# Mutating an antibody Fv against a Verrucomicrobiales dihydrofolate reductase

The surface covered by the binder centred on an acidic helix of dihydrofolate reductase from a Verrucomicrobiales bacterium, and extended to nearby loops, a short second helix and the N-terminus. All structures and binding outcomes described here came from computation, not measurement.

Target sequence: MVEVTLIAAVSADGFISCGRGIPWDLPEDKKHFRAYAEKKWLLLGRVTHSEMSGWFRDHHPLVMTRDAGCKVTPGQCVASVEEALHLAESADQPELLVCGGSQIYAEAMPFADKLVITHVDRILGAGLPFPKIHRQSWEPVSRIIHGTDALHDISFEIITWRRVAALPGAGWTVGEAA

Starting Fv: VH: EVQLQESGPSLVKPSQTLSLTCSVTGDPLASNYISWIRKFPGNKLEYMGYIYKDGNKFYHPSLKSRISITRDTSKNQHYLQLSSVTTEDTATYYCANLLRDYWGEGTLVTVSA VL: DIVLTQSPATLSVTPGDSVSLSCRASQSISRRLHWYQQKSHESPRLLIKYVTMLVSGIPSRFSGSGSGTDFTLSINSVETEDFGMYFCQQVYGKPYTFGGGTKLEIK

The two are predicted to dock like this:
């Protein structure tokens, strides 16, 4: 079974960008992302793939697009999260790492088993959203805090979230008369 | 409009090879992943196997010695062959892209002397 | 193979009733479960994927719940077009398998 993980840096008010690229410079978060993504299969959009040009090494990027003629280097094109999962499963991969952007996160969130989120202590006010993390569905399982320093004018914390097992009770209805 | 259509003989004799064709039209992405599923009398569904656009295949272990799933990309056609059939292979056969929820109409194949 | 057991085999209801259909797996399959509807002389139609994801075009009266080994398809206020067969499918392990089905019929 392939574990689906979303990895992202998100503002305090829920945005991954201001619409004109990455709105912060966090060297330790970049280091965290590179370490986490090492040797993994990645699911991402065409824009994100292009922004990461020259970054890929021993990674396997899967670019999600409906364009049947899509060709990318490095990596390959898929039409859906399900197709990406199929490929990762066929290659015996333990994890599919979803790297954005906003639409890709939204489509992948229902499949996600784990979230690795850098919560950036900054309010953007507008931009491209990350899907809401519903606390009834997600529990934090680890937390790393990075305060401000010489290289970081914004504090942040990296929280790993795990999907909560099925909610207790009959929230998913056992047929009741109206 | 995406369309999947099964074709082939509706009657096959025991011990012969059942051969079906799945024709895919409308969206080239629908041809990337084709599964074969059959429905027995009594409403039991069985997943038989798939072929992916890169040639990767899966066959149900109980069928592995008798089944072949192939494709012809130039014709947008996929093929099912099931050898050494018995009356227990009588079923409605579907081709489908289960990743995108496209199903053929199904074709009933009866195995009878 | 992972066995999916659906219950009841037949469920007789009046339009307007709310119902639940059960699917139980012989081992944990996480959230890798789909629900299909099949009416007479039609191909299966996907209703819900990955337990809770309602497919585009499927009415909101359909919902799914569960995880692990126990799963439920719920229909709030059954309509006349809802009568037919319902199948669950697991996509956790190959070979993928289907449940035996539940027939939803008019009382």
């Amino acid at each position: 079974m392939v574990e689906v993980t979303l990895i992202a840096a998100v503002s305090a008010d829920g945005f991954i960008s201001c619409g004109r690229g990455i709105p912060w410079d966090l060297p330790e978060d970049k280091k965290h992302f590179r370490a986490y993504a090492e040797k993994k299969w990645l699911l991402l959009g065409r824009v994100t793939h292009s922004e990461m040009s020259g970054w890929f090494r021993d990674h396997h990027p899967l670019v999600m697009t409906r364009d049947a003629g899509c060709k990318v280097t490095p990596g390959q094109c898929v039409a859906s999260v399900e197709e990406a999962l199929h490929l990762a499963e066929s290659a015996d991969q333990p994890e599919l790492l979803v790297c954005g952007g906003s639409q890709i996160y939204a489509e992948a969130m229902p499949f996600a088993d784990k979230l690795v989120i850098t919560h950036v202590d900054r309010i953007l006010g507008a931009g491209l959203p990350f899907p809401k993390i519903h606390r009834q569905s997600w529990e934090p399982v680890s937390r790393i805090i990075h305060g401000t320093d010489a290289l970081h004018d914004i504090s942040f914390e990296i929280i790993t979230w795990r999907r909560v097992a099925a909610l207790p009770g009959a929230g998913w209805t056992v047929g009741e008369a109206a | 409009e995406v369309q999947l259509q099964e074709s082939g003989p509706s009657l096959v004799k025991p011990s012969q090879t059942l051969s079906l064709t799945c024709s895919v039209t409308g969206d080239p992405l629908a041809s990337n992943y084709i599964s074969w599923i059959r429905k027995f009398p009594g409403n039991k569904l069985e997943y038989m196997g798939y072929i992916y656009k890169d040639g990767n295949k899966f066959y149900h272990p109980s069928l592995k010695s008798r089944i072949s799933i192939t494709r012809d990309t130039s014709k947008n056609q996929h093929y099912l062959q099931l050898s050494s059939v018995t009356t227990e292979d009588t079923a409605t056969y579907y081709c489908a892209n289960l990743l995108r929820d496209y199903w053929g109409e199904g074709t009933l194949v009866t195995v009878s002397a | 193979d992972i066995v999916l057991t659906q219950s009841p085999a037949t469920l007789s209801v009046t339009p307007g009733d709310s119902v639940s259909l059960s699917c139980r797996a012989s081992q944990s399959i996480s959230r890798r479960l789909h629900w299909y509807q099949q009416k007479s002389h039609e191909s299966p139609r996907l209703l819900i994927k990955y337990v809770t994801m309602l497919v585009s075009g499927i009415p909101s009266r359909f919902s799914g719940s569960g995880s692990g080994t126990d799963f439920t398809l719920s229909i709030n206020s059954v309509e006349t077009e809802d009568f037919g067969m319902y199948f669950c499918q697991q996509v956790y392990g190959k070979p993928y398998t289907f449940g035996g089905g539940t027939k939803l019929e008019i009382k």

Residues were numbered sequentially along each chain, not by an antibody scheme. In the starting model, heavy-chain Y33, Y50, Y52, K53 and L99 gathered around target E82, E83, H86 and L87, while heavy-chain L29 lay against target R66, A68 and A79. The light chain reached target E82, E89, the P110–D113 segment and the N-terminus. Each mutant was built on and compared with the baseline, the best design up to that point.

## Light-chain T52->F/L54->S

Light-chain T52->F/L54->S gave a better predicted binder and became the baseline. Neither CDR-L2 position had made steady contact before. Afterwards, F52 grazed target W172, and S54 brushed target V174 and G175, all in the C-terminal tail. Such faint contacts did little to explain the gain, and neither mutation could be credited separately.

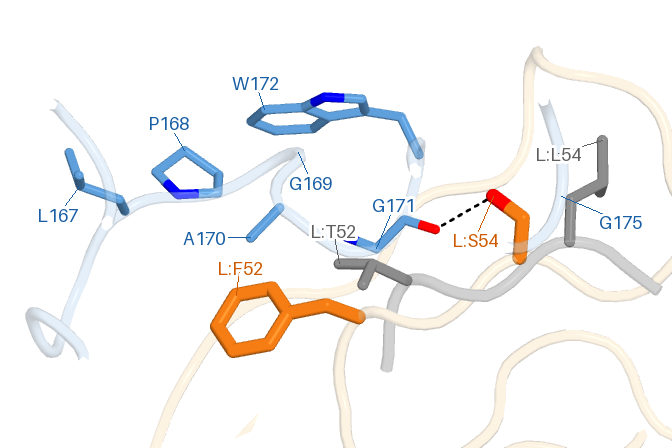
Light-chain T52->F/L54->S near target W172 and G175, with old side chains in gray, new ones in orange and target residues in blue. These views use one predicted model apiece and draw its polar contacts as dashes; only those that persist from model to model count as bonds in the text.

## Light-chain Y50->K

The light-chain Y50->K mutant was expected to be a weaker binder and was dropped. The CDR-L2 tyrosine had rested against target F111. Lysine kept that contact and added a hydrogen bond to the F111 backbone, but heavy-chain K53 lost its salt bridge to target E83. A flexible chain may have been a poor substitute for a ring beside F111, although the lost bridge could also have contributed.

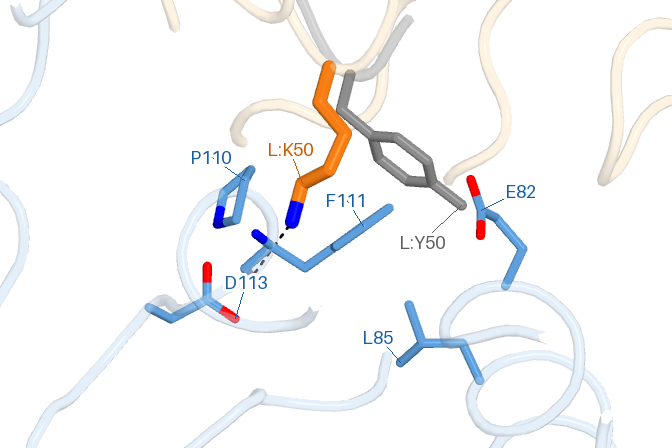
Light-chain Y50->K with target E82, L85, P110, F111 and D113.

## Heavy-chain L29->Q with light-chain K49->A/Y50->F

Combining heavy-chain L29->Q with light-chain K49->A/Y50->F produced a far poorer predicted binder, and the baseline stood. The Fv could no longer be placed reliably on the target, so no new contacts could be assigned. The mutations made the side chain facing target R66, A68 and A79 polar, removed the charge paired with target E82, and took the hydroxyl from the ring beside target F111. Their effects could not be separated.

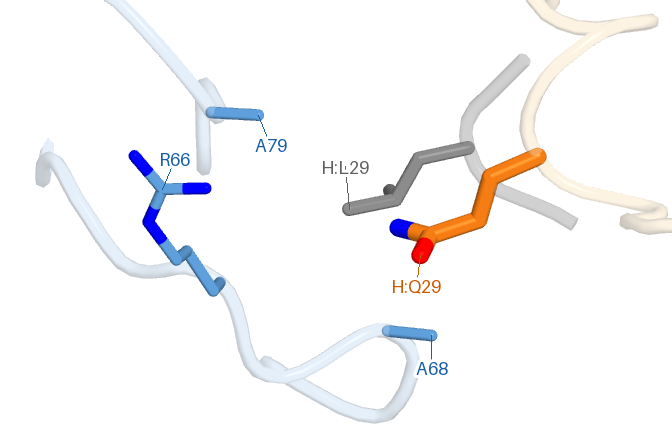
Heavy-chain L29->Q with target R66, A68 and A79.

## Heavy-chain D101->Y

With heavy-chain D101->Y, the Fv was expected to be a stronger binder, and the mutation was carried forward. The CDR-H3 aspartate had made no steady contact, whereas tyrosine lay against target E82 and hydrogen-bonded to it. The gain plausibly came from exchanging a negative charge near the acidic helix for a longer, neutral hydrogen-bond donor. Light-chain R32 also gained a salt bridge to target E89, and light-chain F52 settled against target V174.

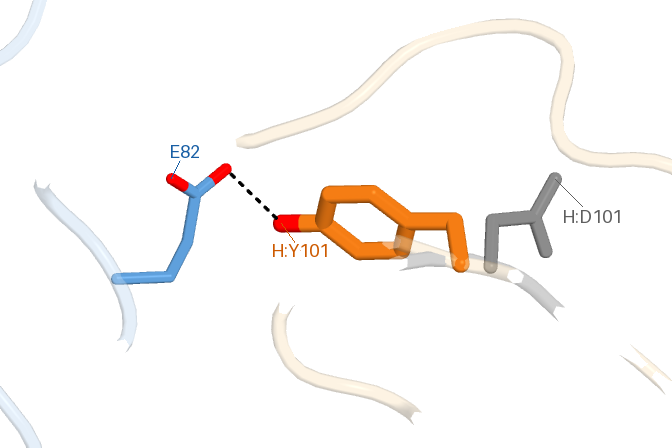
Heavy-chain D101->Y beside target E82.

## Light-chain G93->S

Light-chain G93->S left predicted binding about the same and was not adopted. Neither glycine nor serine at this CDR-L3 position touched the target consistently, which fitted the neutral result.

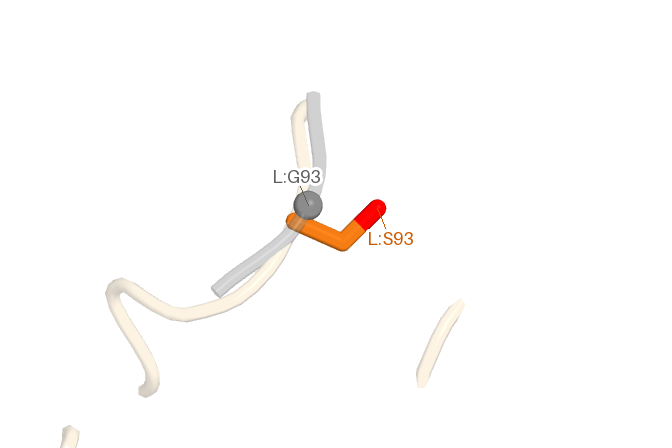
Light-chain G93->S, with no target residue close enough to be drawn.

## Heavy-chain Y33->L with light-chain M53->R

Pairing heavy-chain Y33->L with light-chain M53->R yielded a poorer predicted binder, which was set aside. Leucine in CDR-H1 still met target H86, though without an aromatic face. In CDR-L2, methionine had covered target P110 and F111, while arginine reached only P110, suggesting a less suitable match to this nonpolar patch. Heavy-chain Y101 also stopped resting against target E82. New hydrogen bonds elsewhere did not compensate, and either mutation could have been responsible.

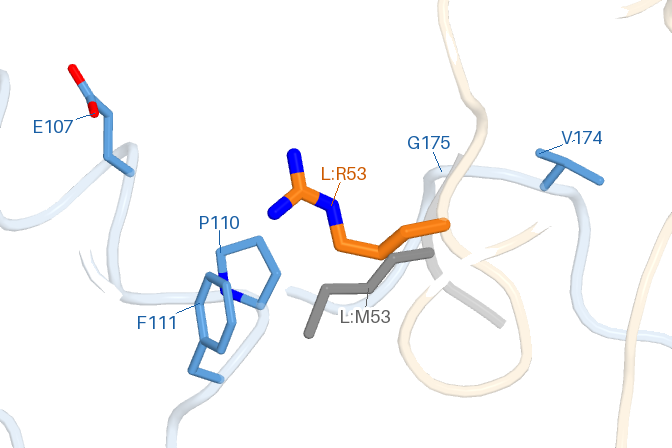
Light-chain M53->R with target E107, P110, F111 and V174.

## Heavy-chain L29->R with light-chain R32->K/F52->T

The mutant carrying heavy-chain L29->R and light-chain R32->K/F52->T was expected to be a much weaker binder and was discarded. The Fv sat differently on the target. Heavy-chain R29 left the leucine's site at target R66, A68 and A79 and only skimmed target D92. Light-chain K32 exchanged the arginine's contacts with target M1 and E89 for contacts with F111 and a salt bridge to D113, and light-chain T52 lost target V174. Because the whole arrangement had shifted, no single mutation could be blamed.

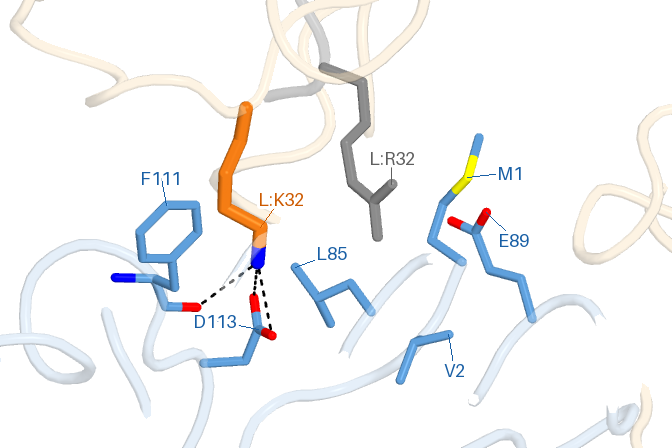
Light-chain R32->K with target M1, V2, E89, F111 and D113.

## Light-chain Y92->I

Light-chain Y92->I was neither a better nor a poorer predicted binder, so tyrosine stayed. Both side chains lay against target M1 from CDR-L3, and light-chain S30 joined that contact in the mutant. Nonpolar bulk appeared sufficient here, with no need for a ring.

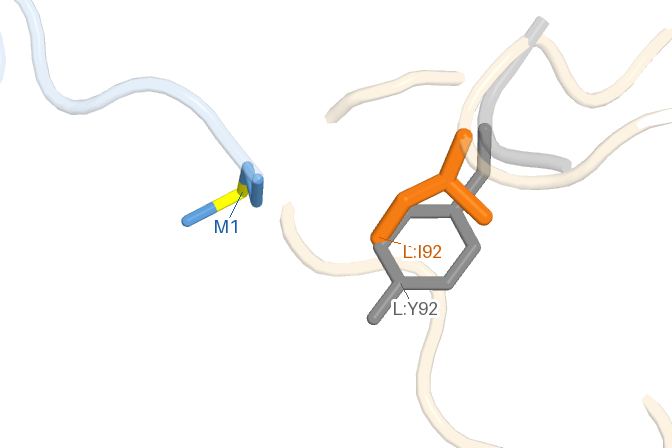
Light-chain Y92->I beside target M1.

## Light-chain R32->I/M53->Y

Light-chain R32->I/M53->Y was expected to be a weaker binder and was not kept. Isoleucine in CDR-L1 preserved the contact with target M1 but could not form the arginine's salt bridge to target E89. Y53 kept target P110, gave up F111, and gained contact with W172 and a hydrogen bond to R163. Light-chain Y50 also lost touch with target E82. Contacts at the rim apparently did not repay those lost nearer the centre, though neither mutation was tested alone.

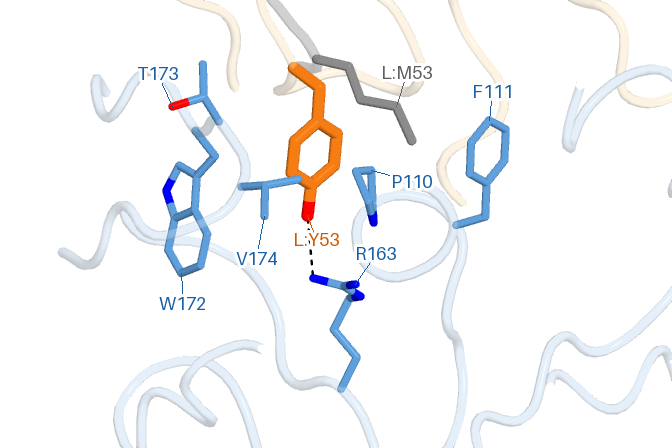
Light-chain M53->Y with target P110, F111, R163 and W172.

## Heavy-chain Y52->L with light-chain Y92->I

A poorer predicted binder resulted from heavy-chain Y52->L with light-chain Y92->I, leaving the baseline unchanged. The CDR-H2 tyrosine had spanned target E83, H86 and L87 and hydrogen-bonded to E83, while leucine retained only H86. The salt bridge from light-chain R32 to target E89 also disappeared. Light-chain I92 again met target M1 and had been neutral alone, so the smaller side chain at heavy-chain position 52 was the likely cause.

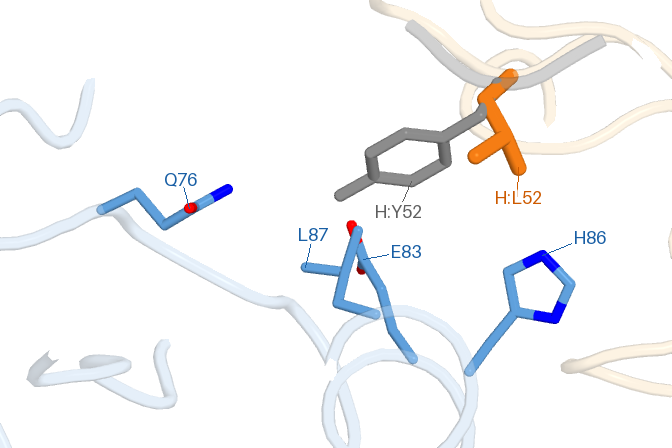
Heavy-chain Y52->L with target E83, H86 and L87.

## Light-chain K49->D

Light-chain K49->D made the Fv a far poorer predicted binder and was rejected. This framework lysine had formed a salt bridge with target E82, and with aspartate no dependable bound arrangement emerged. Reversing the charge probably turned attraction into repulsion. The earlier mutant containing K49->A had failed similarly, consistent with a need for the positive charge itself.

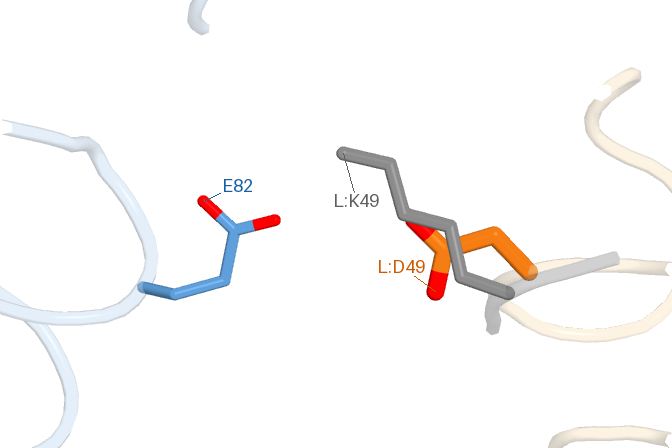
Light-chain K49->D beside target E82.

## Heavy-chain Y52->F with light-chain Y50->T

Heavy-chain Y52->F together with light-chain Y50->T was expected to be a weaker binder, and both tyrosines were retained. Phenylalanine still covered target E83, H86 and L87 but lacked the hydroxyl that bonded to E83. The short threonine only grazed target P110 and F111, where tyrosine had lain against E82 and F111. Either loss could have mattered, and a new hydrogen bond from heavy-chain N32 to target E83 did not make up the difference.

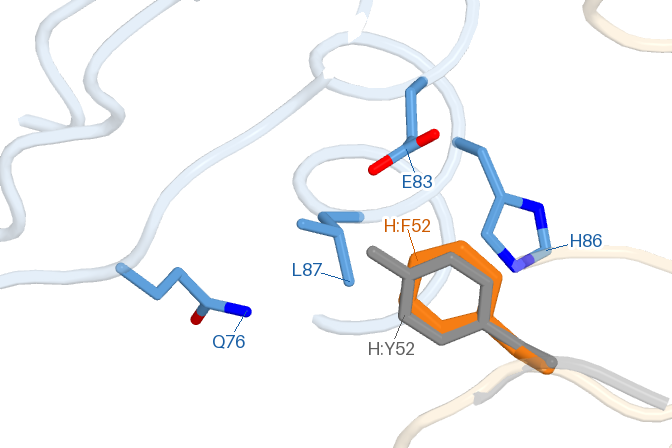
Heavy-chain Y52->F with target E83, H86 and L87.

## Heavy-chain L99->T with light-chain K49->H

The combination of heavy-chain L99->T and light-chain K49->H was a poorer predicted binder and went no further. Threonine in CDR-H3 kept the leucine's contacts with target E82 and E83 but not H86. Histidine, shorter than lysine and mostly uncharged at neutral pH, scarcely reached target E82 and formed no salt bridge. The bridge from light-chain R32 to target E89 was lost too. The result fitted the other mutations at light-chain K49, although L99->T may have shared the cost.

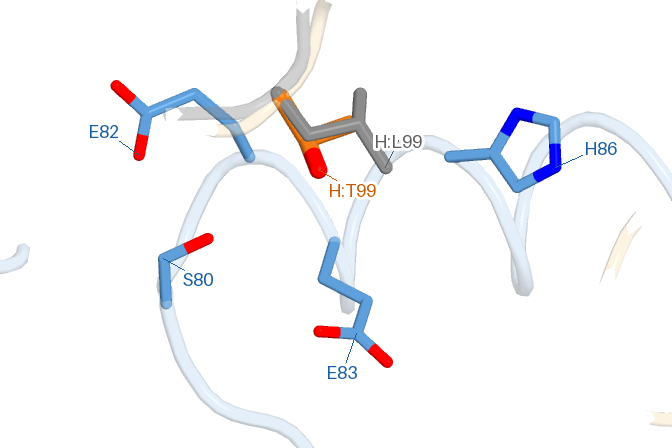
Heavy-chain L99->T with target S80, E82, E83 and H86.

## Heavy-chain N32->D/K57->T with light-chain G93->S

The mutant with heavy-chain N32->D/K57->T and light-chain G93->S was expected to be a stronger binder and became the baseline. The contacts at these positions did not explain why. In CDR-H1, an asparagine that had brushed target E83 became an aspartate near that like charge, and the other positions made no steady contact before or after. Elsewhere, light-chain R31 gained contact with target R163, light-chain R32 bonded to the backbone of target V2, and heavy-chain L29 lost target A79. G93->S had been neutral alone, which pointed to the heavy-chain pair without distinguishing between them.

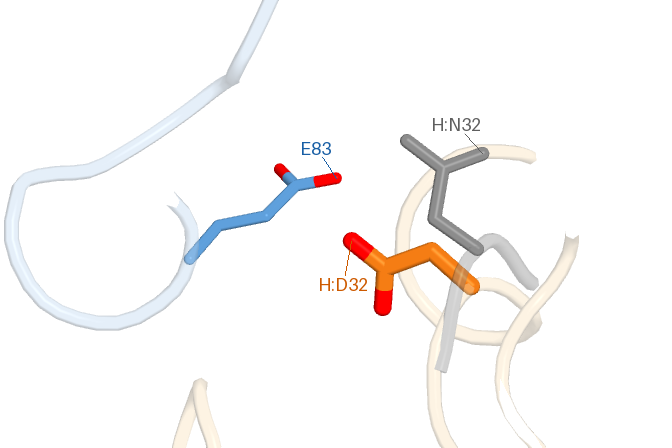
Heavy-chain N32->D beside target E83.

## Light-chain F52->E

Predicted binding was essentially unchanged by light-chain F52->E, and phenylalanine remained. It had only skimmed target P110 and R163, and glutamate likewise skimmed R163. Light-chain R31 lost its backbone hydrogen bonds to target F111 and A112 and its salt bridge to D113 without evident cost, suggesting that this edge of the interface was forgiving.

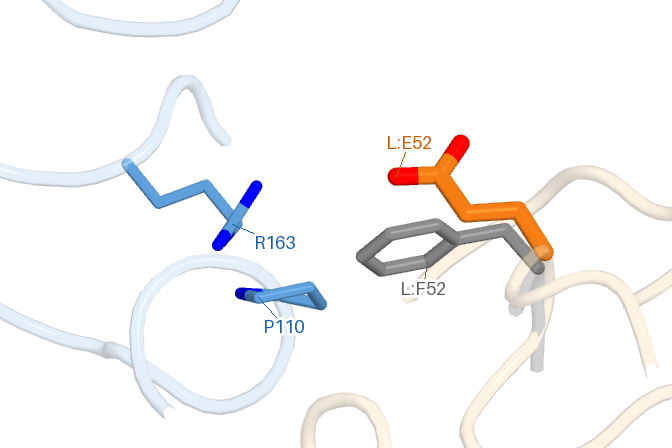
Light-chain F52->E with target P110 and R163.

## Heavy-chain K53->R/L99->F/Y101->G

Heavy-chain K53->R/L99->F/Y101->G gave a poorer predicted binder and was not adopted. Arginine in CDR-H2 kept the salt bridge to target E83 and added a hydrogen bond to the backbone of target C77. Phenylalanine touched target E82, E83 and H86, as leucine had. Glycine, however, lost all of the tyrosine's contact with target E82. That was the most plausible cause, given the earlier gain from D101->Y, though it was not isolated here.

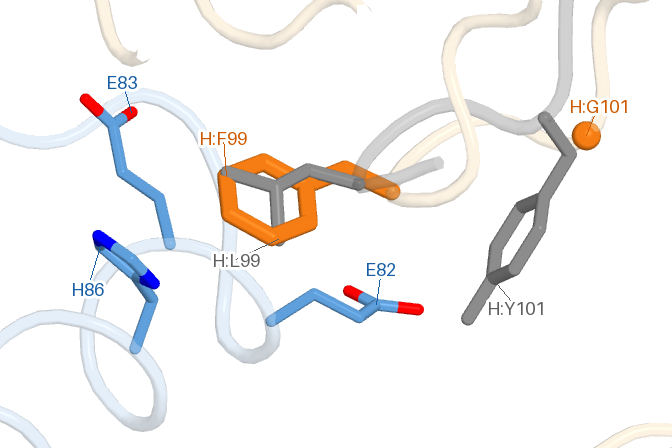
Heavy-chain L99->F/Y101->G with target E82, E83 and H86.

## The final design

The best design overall carried heavy-chain N32->D/K57->T/D101->Y and light-chain T52->F/L54->S/G93->S. It was expected to be a far stronger binder than the starting Fv, and its interface was modelled with confidence.

Final Fv: VH: EVQLQESGPSLVKPSQTLSLTCSVTGDPLASDYISWIRKFPGNKLEYMGYIYKDGNTFYHPSLKSRISITRDTSKNQHYLQLSSVTTEDTATYYCANLLRYYWGEGTLVTVSA VL: DIVLTQSPATLSVTPGDSVSLSCRASQSISRRLHWYQQKSHESPRLLIKYVFMSVSGIPSRFSGSGSGTDFTLSINSVETEDFGMYFCQQVYSKPYTFGGGTKLEIK

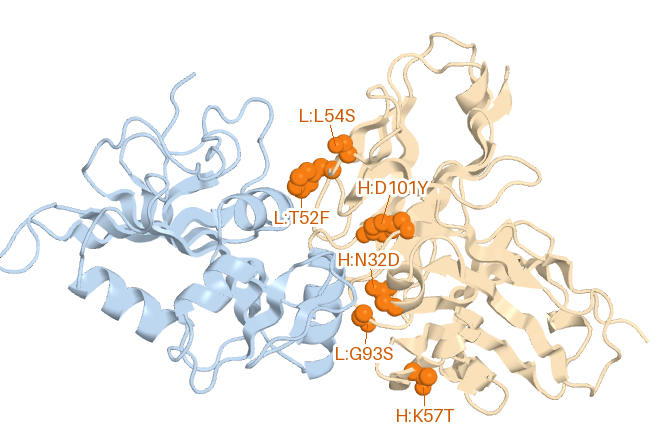
The whole final complex, with the target in pale blue, the binder in pale orange and the side chains that differ from the start as orange spheres.

## What the predictions favored

The predictions favored a binder built around the acidic helix. Target E82 was best served by a positive charge at light-chain K49 and a hydrogen-bonding tyrosine at heavy-chain position 101. Target E83, H86 and L87 suited the ring and hydroxyl of heavy-chain Y52, supported by heavy-chain K53, Y33 and L99. Light-chain Y50 and M53 supplied aromatic and nonpolar cover for target P110 and F111, light-chain R32 linked target E89 to the N-terminus, and heavy-chain L29 gave a nonpolar contact at target A68. The evidence for these supporting positions came mostly from combined mutations.

The changes to avoid were removing or reversing the charge at light-chain K49, shrinking heavy-chain Y52 or Y101, and replacing the ring of light-chain Y50. Acidic side chains were not excluded everywhere, since heavy-chain D32 was accommodated near target E83, and light-chain positions 52, 92 and 93 tolerated substitution. New hydrogen bonds elsewhere did not rescue predicted binding when the central contacts were lost.